The surface that this nanobody (VHH) covers on its target, the chloroplastic protein BPS1 of Arabidopsis thaliana, is helical, with leucine and phenylalanine side chains set among polar and charged ones. All structures and outcomes described here are model predictions, so experiments might show different effects on binding.

Target sequence: ASSISKLVPKEKSDILTVSWMKQAMESLCETHNGIKTLITDLELPVSDWEDKWVDVYLDISVKLLDLCNAFSSELTRLNQGHLLLQFALHNLEANSPQNLSKAQSSLDSWKQHIVSKNPRIENCRAILSSLVQTLNLPKVKNSAKGKVLMRALYGVKVKTLYISGVFAAAFSGSSQNLMYLTVSNELPWAQSFMEVQNTMNAEIKNIFLSDGLTVLKELEAVASGVKKLYPAIQQGSIDPISLQPLKDSVTELSNGIDLVSKEVDCFFKILLSGRDTLLENLRSMGASTLQATSPKKAAGKNYRGF

Starting binder sequence: EVQLVESGGGLVQPGGSLRLSCAASGFTFSSYWMSWVRQAPGKGLEWVATIKQDGSYKDYAASVKGRFTISRDNAKKSLYLQMNSLRAEDTAVYYCARGPDWSGWFDSRGQGTLVTVSS

Residues are numbered sequentially along each chain, not by an antibody scheme. In the starting binder's framework, Val37 and Leu45 rest on target Leu83, Trp47 lies against target Phe87 and His90, and the backbone hydrogen-bonds to target Gln86 and Asp258. CDR2 reaches target His90 and Lys102, while CDR3 spreads over target Gln80, Leu83, Leu84, Phe87, Lys102, Ser105 and His113. Each variant is built on and compared with the template, meaning the best design so far.

The first variant combines S103L and W105Q in CDR3, and predicted binding is sharply reduced. In the template, binder Ser103 sits against target Phe87, and binder Trp105 covers target Gln80, Leu84 and His113. The variant cannot be placed reliably on the target, so its contacts are unknown. Losing the broad indole ring is a plausible cause, but the bulkier leucine may also contribute.

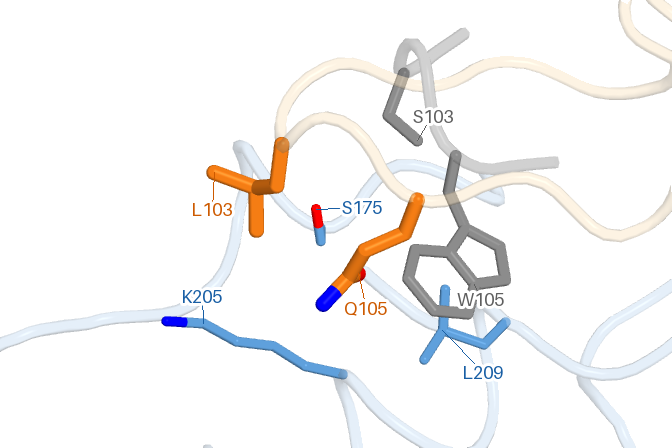
W105Q and S103L are shown with the old binder overlaid on the new pose, with old side chains in gray, new ones in orange and target Ser175, Lys205 and Leu209 in blue. The close-ups each come from a single predicted structure, whose polar contacts are dashed; the description keeps to bonds found in a majority of the models.

With D59H and W105F, the design ranks far lower. Binder Asp59 originally lies against target His90 and hydrogen-bonds to it, so this pair alters both a polar contact and the tryptophan site. Again no dependable binding arrangement emerges. Keeping an aromatic ring at binder position 105 is not enough in this combination, though the two effects cannot be separated.

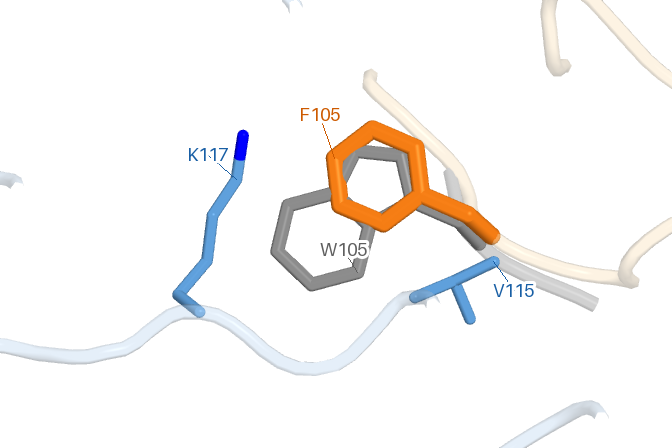
W105F is shown near target Val115 and Lys117, with the old binder overlaid on the new pose.

The variant carrying Y57E and S103T is more likely to bind, by the model. In CDR2, the hydrogen bond from binder Tyr57 to target Lys102 becomes a salt bridge from Glu57. In CDR3, binder Thr103 keeps the contact with target Phe87 and adds one with target Leu84. Charge pairing and an extra methyl group beside hydrophobic residues could each help. Both substitutions enter the template.

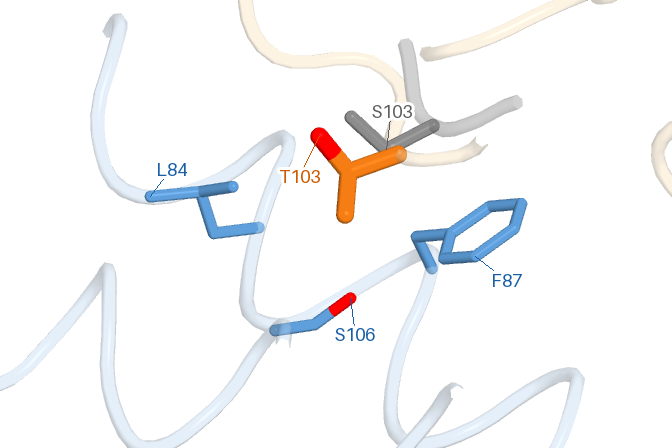
S103T is shown with target Leu84, Phe87 and Ser106.

Substituting W105T and F106L reduces predicted binding. Binder Thr105 only grazes target Leu84 and Ser109. Binder Phe106 had rested on target Gln80 and Leu83, with a backbone hydrogen bond to the glutamine, whereas Leu106 merely brushes target Leu83. Other contacts shift too: binder Thr103 trades target Leu84 for Ser105 and Ser106, binder Trp102 leaves target Phe87, and binder Leu45 loses a backbone hydrogen bond to target Asn79. The smaller side chains probably cannot fill the space that the two rings occupied.

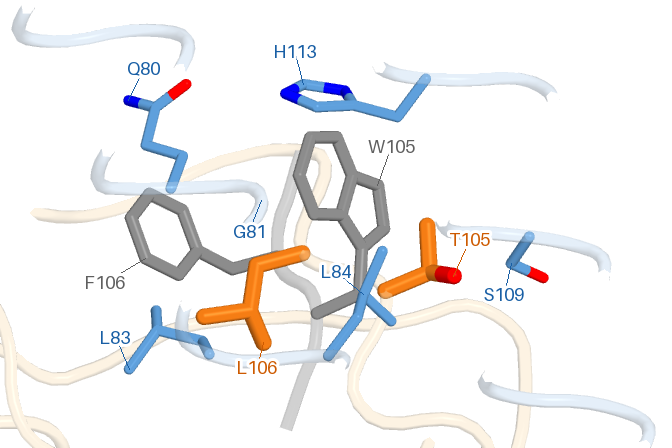
W105T and F106L are shown with target Gln80, Gly81, Leu83, Leu84, Ser109 and His113.

A CDR3 variant with W102D, G104F, W105Y and F106Q ranks lower. Binder Asp102 forms a salt bridge with target Lys102 but lacks the tryptophan's contacts with target Phe87 and Ser105. Binder Phe104 settles on target Leu83 and Phe87, which the glycine hardly reached. Binder Tyr105 meets target Ser109 in place of the tryptophan's partners, and binder Gln106 hydrogen-bonds to target Gln80 but gives up Leu83. Binder Arg109 also gains a hydrogen bond to target Gln80, while binder Thr103 exchanges its hydrophobic partners for target Ser105 and Ser106. The new contacts apparently do not make up for the lost packing, and the template is retained.

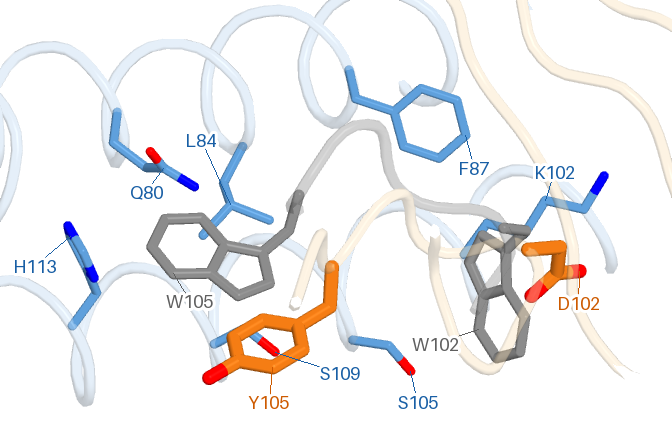
W105Y and W102D are shown with target Gln80, Leu84, Phe87, Lys102, Ser105, Ser109 and His113.

When S35H, A61V, T103Q and S108Y are made together, predicted binding is improved. Binder Gln103 keeps the threonine's contact with target Leu84, gives up Phe87, and lies against target Ser106 with a hydrogen bond. Its longer, amide-tipped side chain may suit this boundary between nonpolar and polar surface. Binder positions 35 in CDR1, 61 in the framework and 108 in CDR3 have no lasting target contact before or after, but could act indirectly. All four substitutions are carried forward.

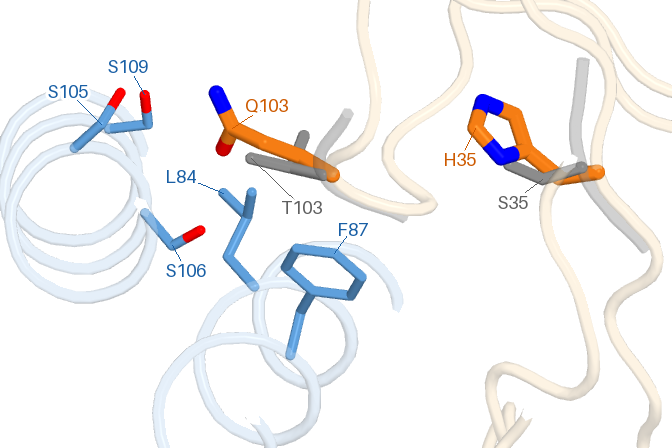
T103Q and S35H are shown with target Leu84, Phe87, Ser105, Ser106 and Ser109.

The combination K52N, D101Y and Q103S is far less likely to bind, by the model. Binder Ser103 loses the hydrogen bond to target Ser106 and only skims that residue and target Leu84, Phe87 and Ser109. Binder positions 52 in CDR2 and 101 in CDR3 do not engage the target steadily in either form. The contacts alone hardly explain so large a drop; replacing the aspartate with tyrosine might disturb the loop's shape.

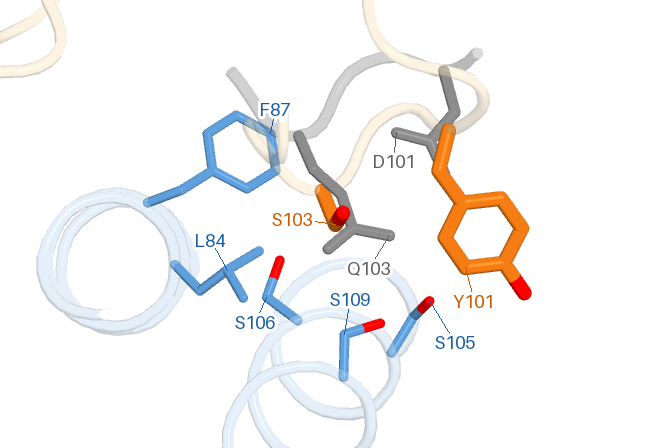
Q103S and D101Y are shown with target Leu84, Phe87, Ser105, Ser106 and Ser109.

A related variant, with K52N, G99S and Q103S, ranks lower than the template. Here binder Ser103 leaves target Leu84, lies against target Ser105 and makes a backbone hydrogen bond to target Ser106. Neither of the other altered positions holds a target contact. However, binder Trp102 exchanges target Phe87 for Ser101, binder Trp105 loses target Gln80, and binder Leu45 loses its bond to target Asn79. This suggests a shift of CDR3, possibly from replacing its flexible glycine.

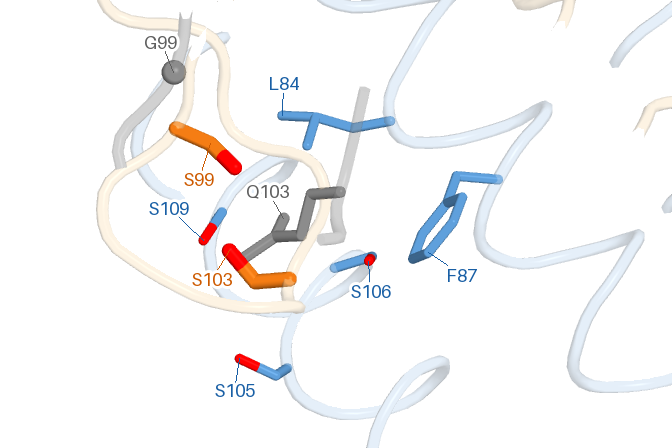
Q103S and G99S are shown with target Leu84, Phe87, Ser105, Ser106 and Ser109.

Pairing K52D with Q103S slightly improves predicted binding. Binder Ser103 makes only glancing contact with target Leu83, Leu84, Phe87 and Ser106, and binder position 52 reverses its charge without gaining a steady partner. The contacts do not explain the small gain. Glutamine at binder position 103 is evidently dispensable here, which points to the other substitutions in the two preceding variants as the source of their losses. This variant becomes the template.

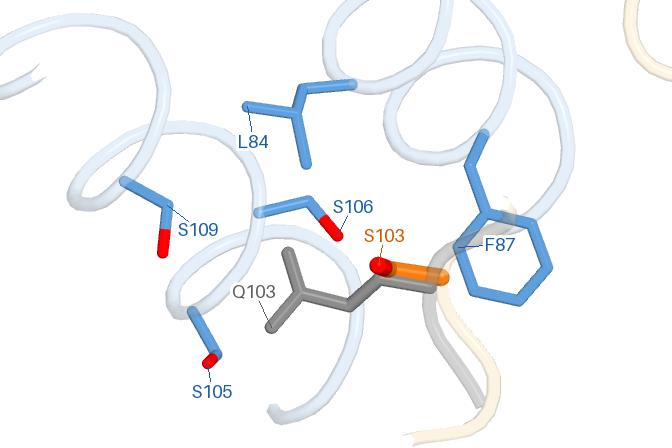
Q103S is shown with target Leu84, Phe87, Ser105, Ser106 and Ser109.

With T50I, D52N and A62D, predicted binding is reduced. None of these binder positions had a steady target contact, but Ile50 in CDR2 now presses on target Phe87, and framework Asp62 lies near target Glu93, where like charges may repel. Binder Glu57 and Ser103 gain hydrogen bonds to target Gln98 and Ser106, respectively. Against this, binder Val37, Trp102 and Trp105 lose their respective contacts with target Leu83, Phe87 and Gln80. Repulsion, crowding by the isoleucine, or both could be responsible.

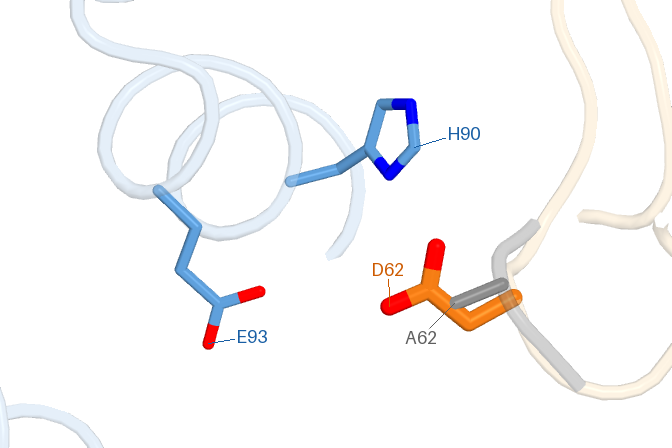
A62D is shown with target His90 and Glu93.

The variant with T50N, D52N and A62D also ranks lower. Binder Asn50 scarcely reaches target Phe87, binder Asp62 again sits near target Glu93, and the salt bridge from binder Glu57 to target Lys102 disappears. A loss with either a nonpolar or a polar replacement at binder position 50 makes the shared charge repulsion a reasonable suspect, although A62D is not tested alone. Neither variant is kept.

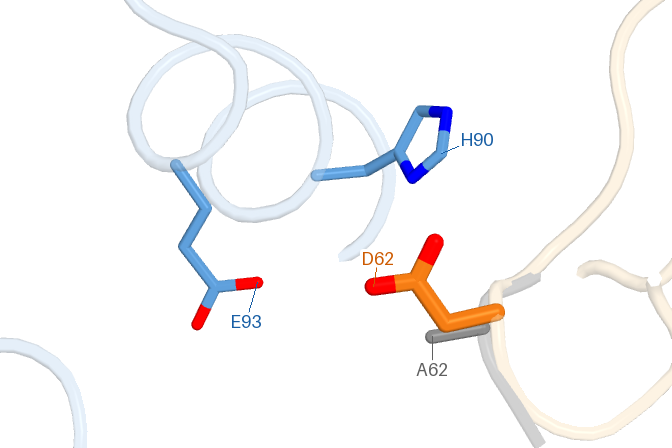
A62D in this variant is shown beside target His90 and Glu93.

Introducing W33Y in CDR1 with D52N leaves predicted binding essentially unchanged. Neither position has a persistent target contact before or after. Elsewhere, binder Trp105 gains a hydrogen bond to target His113, while binder Glu57 loses its salt bridge. These changes may offset each other, or each may matter little. The template stays as it is.

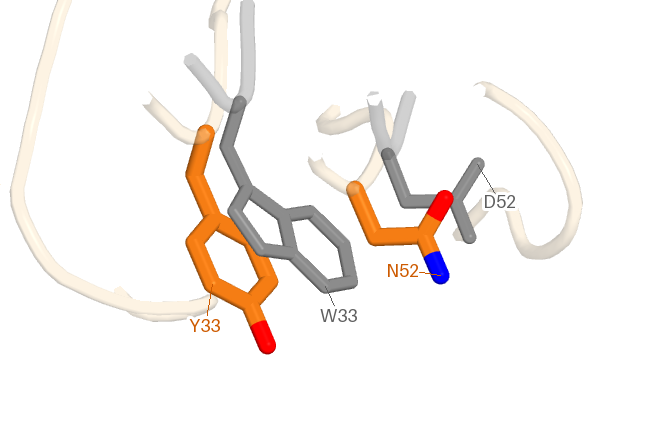
W33Y and D52N are shown, with no target residue close enough to be drawn.

The D52N and W102Y variant ranks about level with the template. Binder Tyr102 rests on target Phe87 and Lys102 just as the tryptophan does, and binder Asn52 finds no steady partner. A smaller aromatic ring thus seems adequate at this site, but neither substitution is adopted.

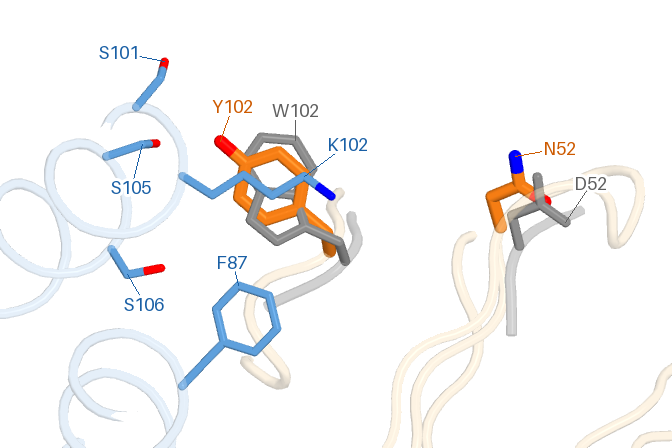
W102Y and D52N are shown with target Phe87, Ser101, Lys102, Ser105 and Ser106.

With W33Y and D52K, the design is about as likely to bind as the template, by the model. Both positions remain without steady target contacts, and the salt bridge from binder Glu57 to target Lys102 is again absent. Alongside binder Tyr33, lysine and asparagine at position 52 therefore perform similarly, and the salt bridge does not appear essential. The template is retained.

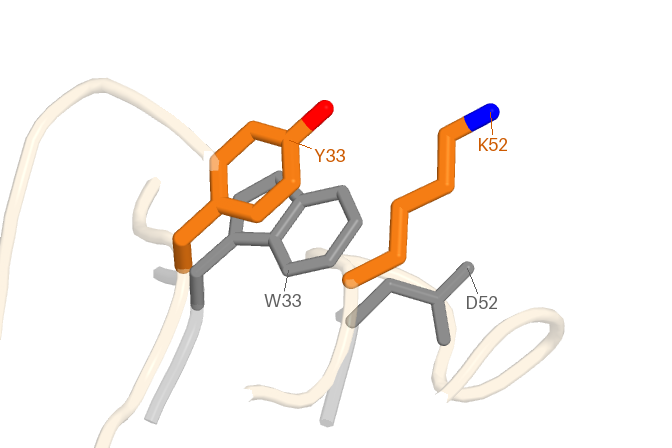
W33Y and D52K are shown, with no target residue near enough to be drawn.

The best design overall is the template produced by K52D and Q103S. It ranks far higher than the starting binder, and its interface is predicted with confidence. It carries S35H, K52D, Y57E, A61V and S108Y, with binder position 103 back at its original serine.

Final binder sequence: EVQLVESGGGLVQPGGSLRLSCAASGFTFSSYWMHWVRQAPGKGLEWVATIDQDGSEKDYVASVKGRFTISRDNAKKSLYLQMNSLRAEDTAVYYCARGPDWSGWFDYRGQGTLVTVSS

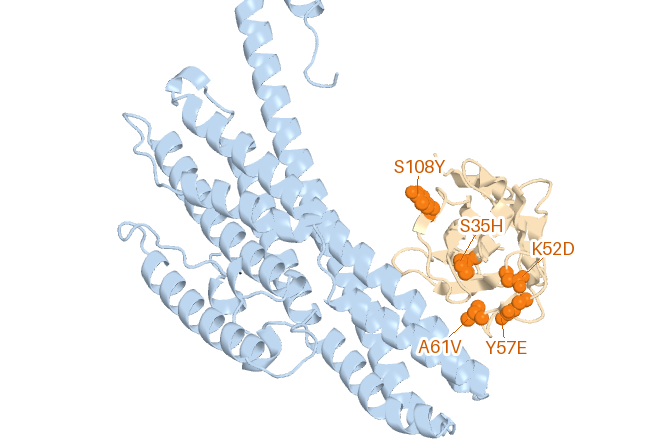
The whole final complex is shown with the target in pale blue, the binder in pale orange and the side chains that differ from the start as orange spheres.

For this target, the predictions favor a binder that covers the hydrophobic patch of target Leu83, Leu84 and Phe87 with large nonpolar side chains. In CDR3, this means Trp105 against target Gln80, Leu84 and His113, Phe106 against target Gln80 and Leu83, and tryptophan or tyrosine at position 102 against target Phe87 and Lys102. Framework Val37, Leu45 and Trp47, which are never varied, complete the packing, supported by backbone hydrogen bonds to target Asn79, Gln86 and Asp258.

Around this core, the favored designs place binder Asp59 at target His90 and binder Glu57 near target Lys102, although that salt bridge can lapse at little predicted cost. Binder position 103 accepts serine, threonine or glutamine depending on context, and position 52 shows no strong charge preference. The predictions disfavor shrinking binder Trp105 or Phe106, placing an acidic residue at binder position 62 beside target Glu93, and possibly altering binder Thr50, Gly99 or Asp101. Each of these cautions is inferred from variants with several substitutions.